Mutating an antibody Fv against a phage regulatory protein

An arginine stood near the end of a helix in the target, a regulatory protein from unclassified Caudoviricetes, where both antibody chains could reach it. The site continued through a short loop onto neighbouring helices. Every structure here was modelled, and each effect on binding came from computation rather than experiment.

Target sequence: MPRLAKSKEDKQRQSLVDAIDLYMIGKIRSGADSRTAARSLGIPYSTLNKRRQNPGSFTLREIQFIANVLNVSVPSLLGEKD

Starting design, numbered sequentially along each chain: VH: QVQLQQSDAELVKPGASVKISCKASGYISTDSYMHWVKQKPEQGLEWIGYIYLGDGDTKYNEKFKGKATLTADKSSSTAYMQLNSLTSEDSAVYFCKMNGDGYWGQGTTLTVSS VL: DIVMTQSQKFMSTSLGNRVSVTCKASQNIVYQLAWFQQKPGQSPKTLIYSISYRNSGVPDRFTGSGSGTDFTLTINNVQSEDLAEYFCQQFEDGVMTFGGGTKLEIK

Predicted structure:
């Protein structure tokens, strides 16, 4: 019964995690430790890790701040576009 | 495309100090970290610390606080590590390492001999 | 500090085979797990950064995988130049630590 592989919310959650991971990898390539990289994203590392495992738990404030740091719109961060 | 050139091997007596250099060539972003790593024969690798090239901020492994001092000269693209109060325990190969995707210097062998 | 353990000190294989080098962390690694290769008398060369990203110039027969505390470097189609020591490295929480290394021998 493979009818519901992914919901719209699942795709939005994955888009958010993918965007965060791409940003983190860029900071890691500069030589930063992962905790320092998370701080530059505006969220404590332990919190980021909890949120990443359950992306529906991101607050609106966290999503808005992340979108600002990444210089993208909130809809774009959630994979919703045109 | 970045190359790291370290200073030559050193042979020193106990109690002395030494300053090892690591010169970067090629494009260097100020958003870059220079790490220093110690390797002894048949022992593992130990992280000494880093210096952030943007503002000179440093972080040290607790084991090396007071032993190592990290500095950088932005104008010459050169990082330095000074090791103080040398003992035979400090005899090792020392590497500089830049960025998380892994530019490594060729290593500098330090021999502390009485 | 996060302790990195490579339980296999030595591994032996034949040309063309697949070999897997394992690394276990004492705490979860989310992003920064790297693998590097070191030949005798040479400086290390980074193969994999951030768990699975292959560094520039590294053959695609090298792959990194894993999550949580368990990580693997896989070398497919082992070549004679792969005779080296392999280390894992982490930099998650402000202190960089390394695995003890795994020496790959080709018979």
């Amino acid at each position: 019964m493979p009818r519901l592989a992914k919901s719209k919310e699942d795709k939005q959650r994955q888009s958010l995690v993918d965007a965060i991971d791409l940003y983190m990898i860029g900071k890691i390539r500069s030589g930063a430790d992962s905790r320092t990289a998370a701080r530059s994203l505006g969220i404590p590392y332990s919190t980021l890790n909890k949120r990443r495992q359950n992306p529906g738990s991101f607050t609106l404030r966290e999503i808005q701040f992340i979108a600002n740091v990444l210089n993208v719109s909130v809809p774009s961060l959630l994979g919703e576009k045109d | 495309q970045v190359q790291l050139q370290q200073s030559d091997a050193e042979l020193v007596k106990p109690g002395a100090s030494v300053k090892i250099s690591c010169k970067a060539s090629g494009y260097i972003s100020t958003d870059s970290y220079m790490h220093w790593v110690k390797q002894k024969p048949e022992q593992g690798l130990e992280w000494i610390g880093y210096i952030y090239l943007g503002d000179g901020d440093t972080k040290y492994n607790e084991k090396f606080k007071g032993k190592a001092t990290l500095t950088a000269d932005k104008s010459s693209s050169t990082a330095y590590m000074q090791l103080n109060s040398l003992t035979s325990e400090d005899s090792a190969v020392y590497f500089c390492k830049m960025n998380g995707d892994g530019y490594w210097g060729q290593g500098t062998t330090l021999t502390v001999s009485s | 500090d996060i302790v990195m353990t490579q339980s296999q000190k030595f591994m032996s294989t034949s040309l063309g085979n697949r070999v897997s080098v394992t690394c276990k962390a004492s705490q979860n690694i989310v992003y920064q797990l790297a693998w590097f290769q070191q030949k005798p008398g040479q400086s290390p060369k980074t193969l994999i950064y951030s768990i699975s990203y292959r560094n520039s110039g590294v053959p695609d027969r090298f792959t990194g995988s894993g999550s949580g505390t368990d990580f693997t470097l896989t070398i497919n189609n082992v070549q004679s130049e792969d005779l080296a020591e392999y280390f894992c490295q982490q930099f998650e929480d402000g202190v960089m630590t390394f695995g003890g290394g795994t020496k790959l021998e080709i018979k």

That arginine, target R29, met heavy-chain CDR-H3 and the light-chain framework. The target's G31–D33 loop lay against CDR-H1 and CDR-L3, while CDR-L1 covered M24, I28 and Y45. The starting design was the first running best.

Round 1 combined heavy-chain N99E+G100N with light-chain V30Q. N99 had rested on target S30, G100 had hydrogen-bonded backbone to backbone with R29, and V30 had touched R52. The set was a predicted downgrade to binding. E99 shifted to target G31 and Q30 to N49, while N100 kept the backbone bond, changes that did not explain the loss.

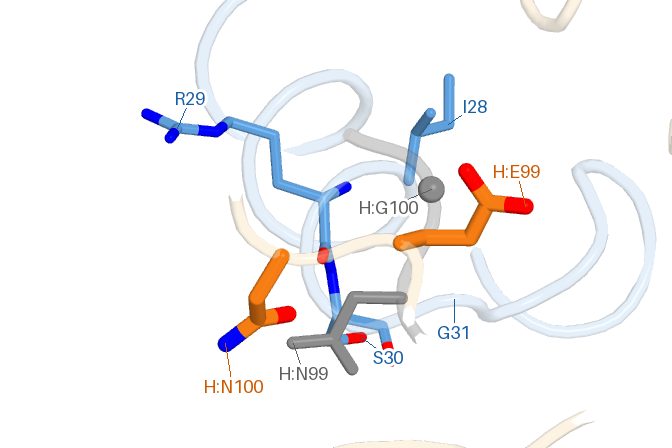
Heavy-chain N99E+G100N beside target I28, R29, S30 and G31, with old side chains gray, new ones orange and target residues blue. Here and below, any dashes link polar atoms that lie close in one sampled model; the text counts only contacts that most of the models share.

Round 2 paired heavy-chain D31N with light-chain G94A, replacing a salt-bridge partner of target K27 and a glycine whose backbone bonded to D33. Scoring suggested essentially unchanged binding. Both new residues only grazed the target, and light-chain E92 lost its backbone bond to S34, so these links appeared dispensable.

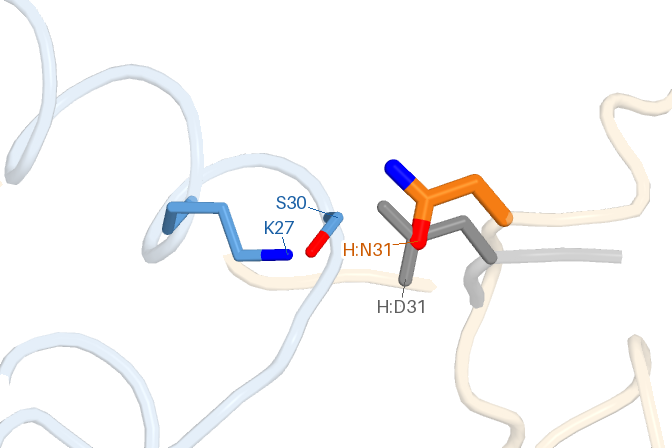
Heavy-chain D31N with target K27 and S30.

Round 3 tested heavy-chain G100N alone, at the backbone contact with target R29. I would call it neutral for predicted binding. The bond persisted, suggesting room for asparagine and implicating the other mutations of round 1.

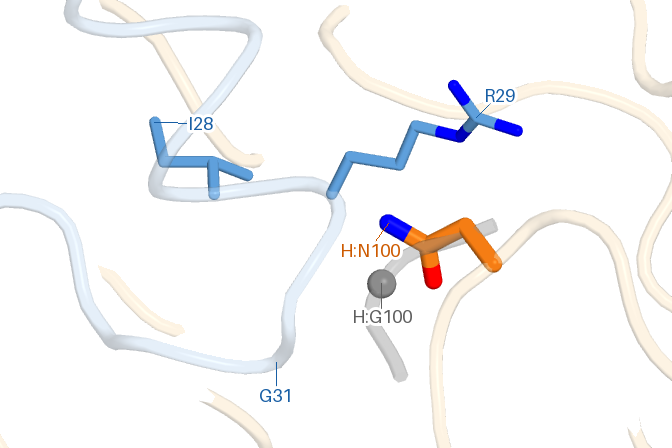
Heavy-chain G100N with target I28, R29 and G31.

Round 4 introduced light-chain F91Y+E92R in CDR-L3. F91 had lain against target A32 and D33, both residues had made backbone bonds with S34, and E92 had also bonded to R35 and Y45. Predicted binding deteriorated sharply. No reliable pose emerged. A positive charge near target R35 was a plausible cause, although the added hydroxyl could have contributed.

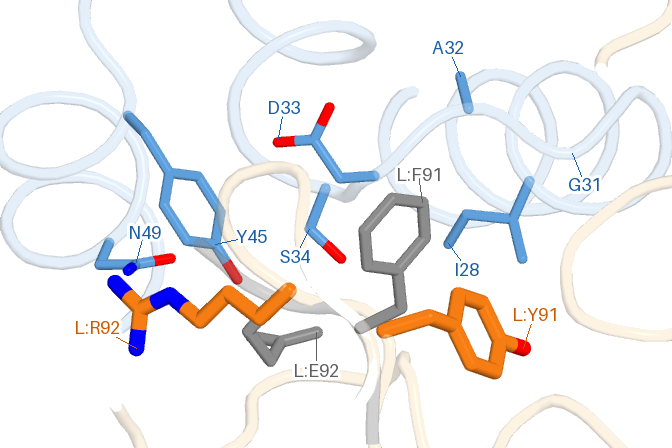
Light-chain F91Y+E92R laid onto the earlier pose, near target A32, D33, S34 and Y45.

Round 5 changed three aromatics through light-chain Y31V+Y53F+F91L. Y31 had covered target M24, I28 and Y45 and hydrogen-bonded to D21 and R52; Y53 had touched I25, and F91 the loop. The variant was expected to associate far less readily than the running best. Its placement was uncertain, perhaps because smaller side chains could not fill the space left by the rings at 31 and 91.

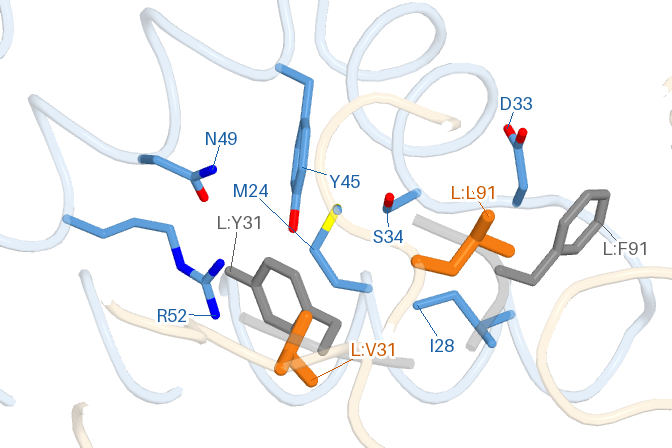
Light-chain Y31V+F91L with target M24, I28, D33 and Y45.

Round 6 made heavy-chain G100R, at the glycine bonded to target R29. This amounted to a downgrade in modelled binding. The complex could not be placed confidently; a long, positive side chain probably fitted poorly beside another arginine.

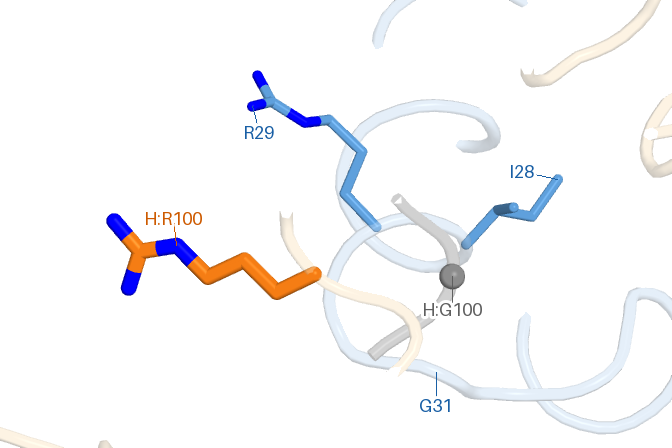
Heavy-chain G100R laid onto the earlier pose, near target I28, R29 and G31.

Round 7 joined heavy-chain Y33W+D101E to light-chain E92K. Y33 had lain along target S30–A32, D101 had formed a salt bridge with R29, and E92 had held S34, R35 and Y45. The calculation suggested much poorer binding. No dependable pose remained. A positive residue at 92 was again suspect, but could not be separated from the enlarged heavy-chain side chains.

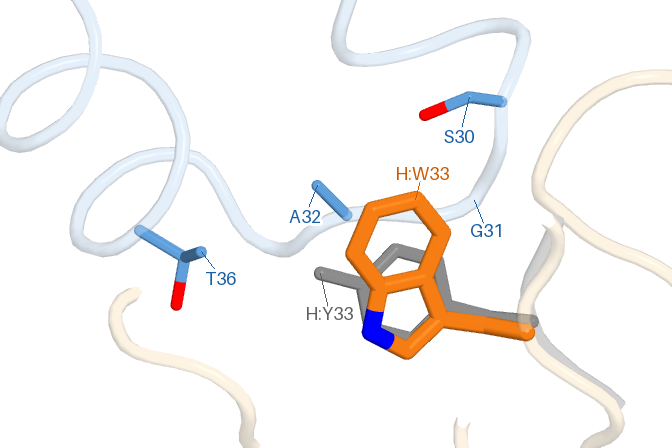
Heavy-chain Y33W laid onto the earlier pose, near target S30, G31 and A32.

Round 8 combined heavy-chain G100R with light-chain Y49I+F91T. G100 and Y49 had both hydrogen-bonded to target R29, and F91 had covered A32 and D33. I would count the combination a loss for predicted binding. Its pose was unresolved, as with G100R alone, so little could be inferred about the light-chain mutations.

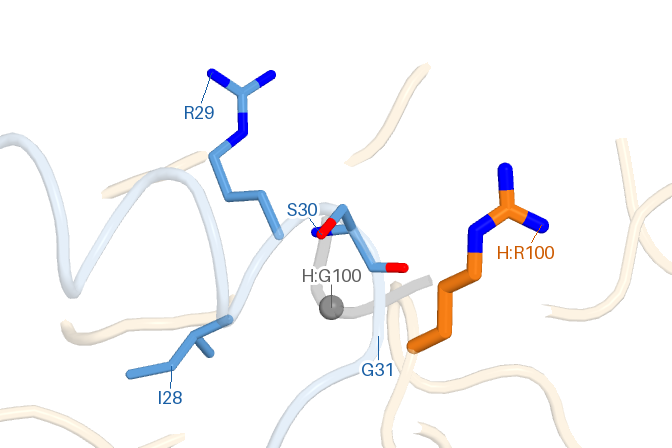
Heavy-chain G100R with target I28, R29, S30 and G31.

Round 9 placed heavy-chain G100H at the same backbone contact with target R29. Computed binding deteriorated. No convincing pose was found. Because histidine is usually uncharged and asparagine had been tolerated, bulk seemed a better common explanation than charge.

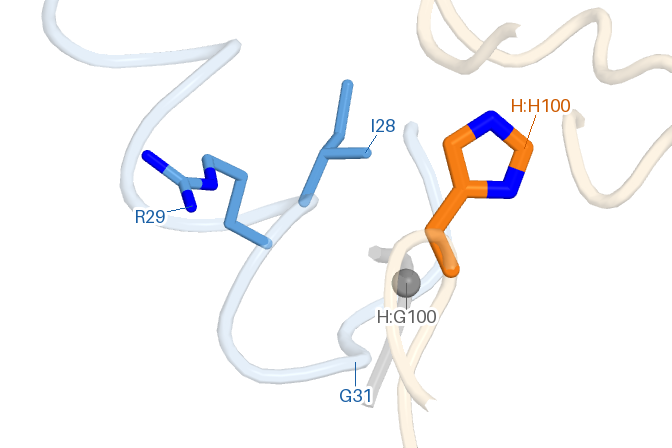
Heavy-chain G100H with target I28, R29 and G31.

Round 10 made light-chain Y31F+E92D, removing the hydroxyl from the ring bonded to target D21 and R52 and shortening the acid beside S34 and Y45. The variant was predicted to associate more readily, and became the running best. F31 kept the packing without those hydrogen bonds. D92 lost its backbone bonds but still bonded to S34 and Y45 and now packed against Y45. Light-chain V30 gained contact with target N49, while light-chain D93 and G94 lost their links to R35 and D33. Closer packing around Y45 may have outweighed these losses, though neither mutation was isolated.

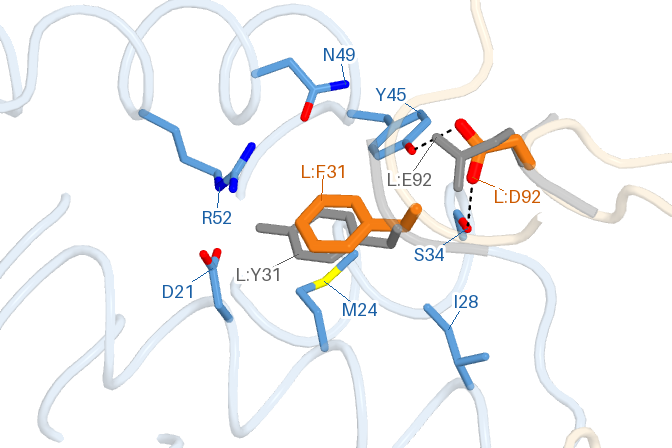
Light-chain Y31F+E92D with target D21, M24, I28, S34, Y45 and R52.

Round 11 added heavy-chain Y33F+G100N and light-chain Q32G. Y33 had lined target S30–A32, G100 had bonded to R29, and Q32 had touched I28 and bonded to the A32 backbone. Together they were a predicted upgrade to binding and were carried forward. F33 preserved the tyrosine's contacts, and N100 added a bond to the I28 backbone and packing on R29. G32 bonded through its backbone to S34, and light-chain S50 reached I25. Since G100N alone had been neutral, removing the glutamine may have let the chains settle closer, but credit belonged to the set.

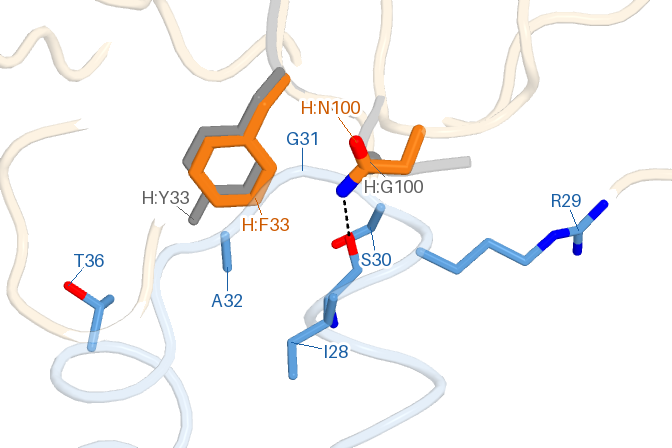
Heavy-chain Y33F+G100N with target I28, R29, S30, G31 and A32.

Round 12 combined heavy-chain F33T+H35Q with light-chain D92R. F33 had covered the target loop, H35 had bonded to its G31 backbone, and D92 had held S34 and Y45. Scoring pointed to far poorer binding. The pose became unreliable, as with every positive residue tried at 92, although weaker support for the loop could also have been responsible.

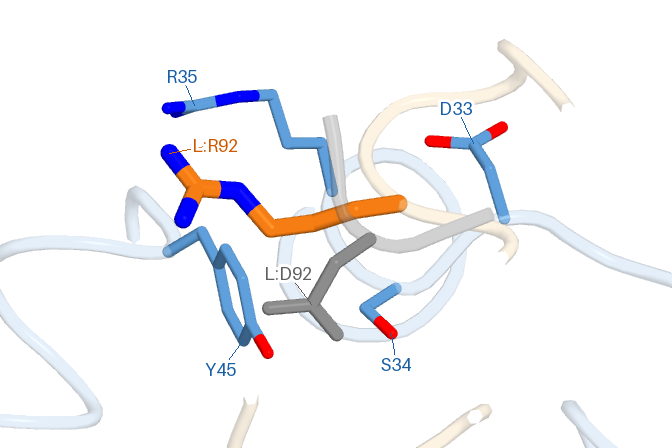
Light-chain D92R laid onto the earlier pose, near target S34, R35 and Y45.

Round 13 paired heavy-chain N99W with light-chain G32Y, at positions touching target S30 and S34 respectively. I would call this a heavy loss for modelled binding. W99 still met S30, while Y32 exchanged the S34 bond for packing on I28 and A32. The large rings probably hindered a close approach.

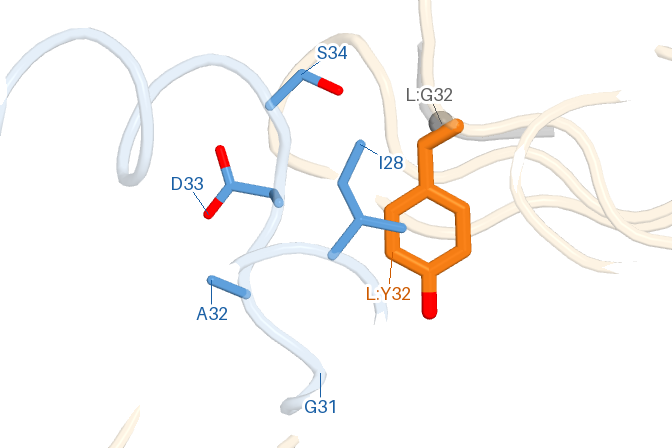
Light-chain G32Y with target I28, A32 and S34.

Round 14 brought together heavy-chain N99V and light-chain F91I+D93S. N99 had touched target S30, F91 had covered A32 and D33, and D93 had only brushed D33 and R35. Predicted binding declined. V99 spread across R29–G31, I91 traded A32 for I28, and S93 remained marginal. Heavy-chain Y50 bonded to target D33 and T36, and heavy-chain K59 paired with D33, but light-chain G32 lost S34. The new polar links apparently could not compensate for the altered fit.

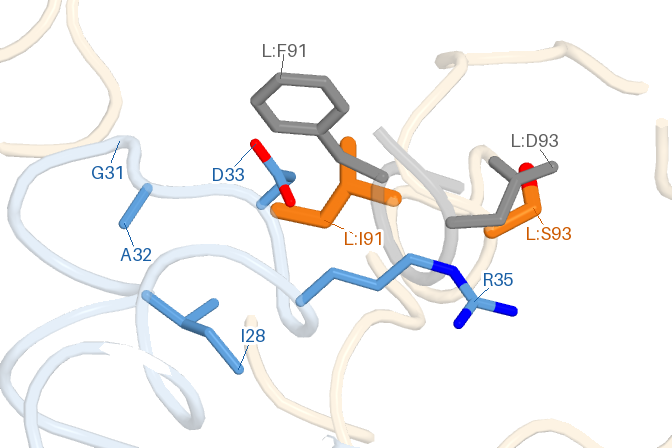
Light-chain F91I+D93S with target I28, A32, D33 and R35.

Round 15 tested light-chain Y49E, replacing a framework ring that now simply packed against target R29. The variant was expected to associate much less readily. It had no trustworthy pose. Despite its complementary charge, glutamate presumably could not replace a broad aromatic surface against the arginine.

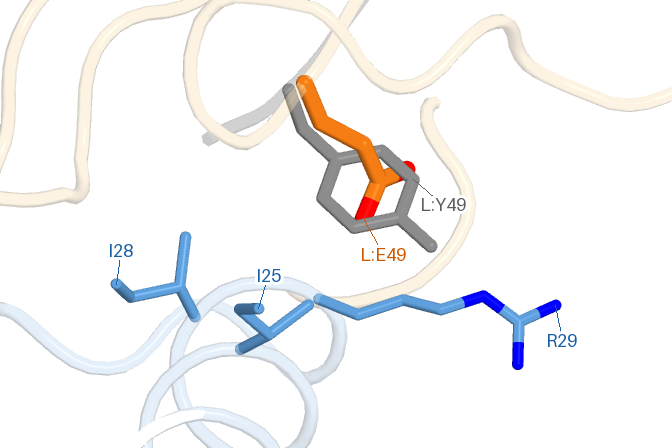
Light-chain Y49E laid onto the earlier pose, near target I25, I28 and R29.

Round 16 made heavy-chain N99G, removing the side chain that rested on target S30. It was an upgrade to computed binding and became the running best. G99 scarcely contacted the target, yet light-chain Y49 gained packing on I25. Extra room or backbone freedom probably helped, consistent with the losses in sets carrying glutamate, tryptophan or valine here.

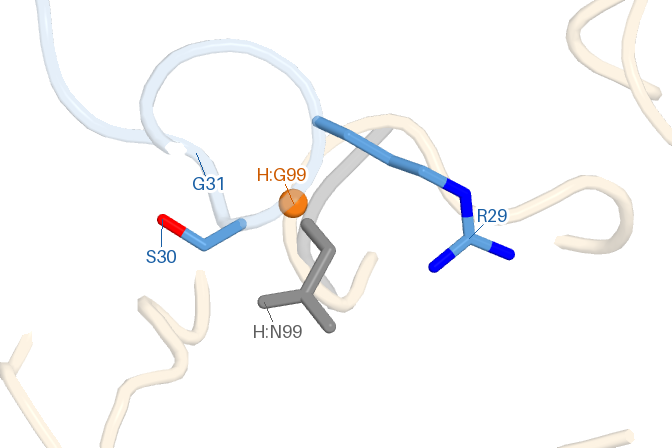
Heavy-chain N99G with target R29, S30 and G31.

Round 17 introduced light-chain Y53S+D93N. Y53 had packed against target I25, and D93 had lain at the fringe of D33 and R35. Scoring suggested comparable binding, and the pair was not retained. Both new residues made only glancing contact, implying that these positions were peripheral.

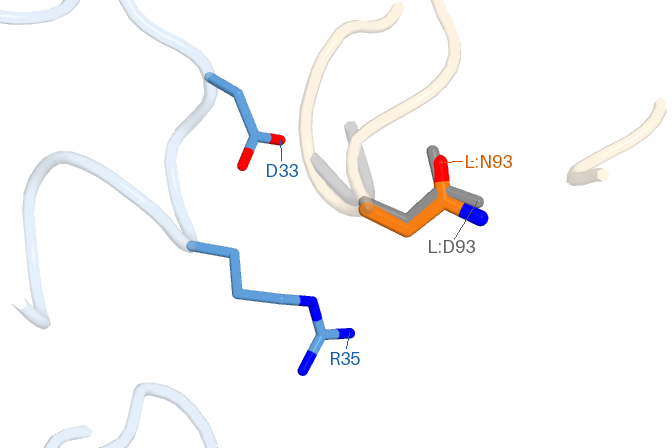
Light-chain D93N with target D33 and R35.

The best design overall came from round 16, carrying heavy-chain Y33F+N99G+G100N and light-chain Y31F+Q32G+E92D. Its interface was confidently modelled, and its predicted binding far exceeded that of the start.

Final design: VH: QVQLQQSDAELVKPGASVKISCKASGYISTDSFMHWVKQKPEQGLEWIGYIYLGDGDTKYNEKFKGKATLTADKSSSTAYMQLNSLTSEDSAVYFCKMGNDGYWGQGTTLTVSS VL: DIVMTQSQKFMSTSLGNRVSVTCKASQNIVFGLAWFQQKPGQSPKTLIYSISYRNSGVPDRFTGSGSGTDFTLTINNVQSEDLAEYFCQQFDDGVMTFGGGTKLEIK

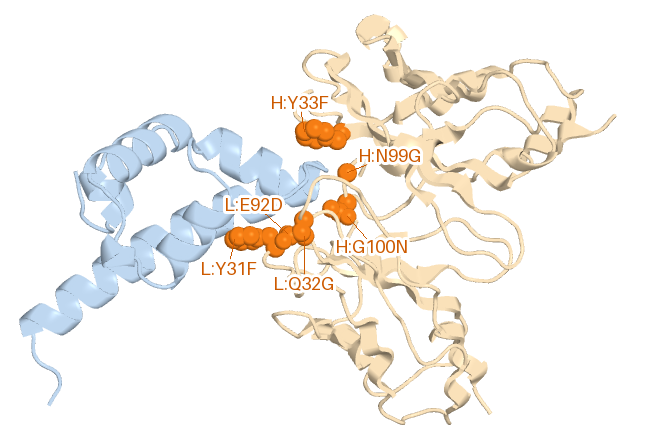
The final complex, with the target pale blue, the binder pale orange and side chains that differ from the start as orange spheres.

The predictions favored aromatic packing and close backbone contact. Target R29 was best served by light-chain Y49, with heavy-chain N100 and the acidic D101 alongside. Phenylalanines at heavy-chain 33 and light-chain 91 lined the G31–D33 loop, supported by heavy-chain H35. Light-chain F31 covered M24, I28 and Y45, and a short acid at light-chain 92 engaged S34 and Y45. Glycine was favored at heavy-chain 99 and, in combination, at light-chain 32, whereas the salt bridges to K27 and R35 and the ring at light-chain 53 seemed expendable. The predictions argued against bulk at heavy-chain 100 and glutamate at light-chain 49 and, from combined mutations only, against large rings at the two glycine positions, smaller replacements for the central aromatics, and positive charge at light-chain 92.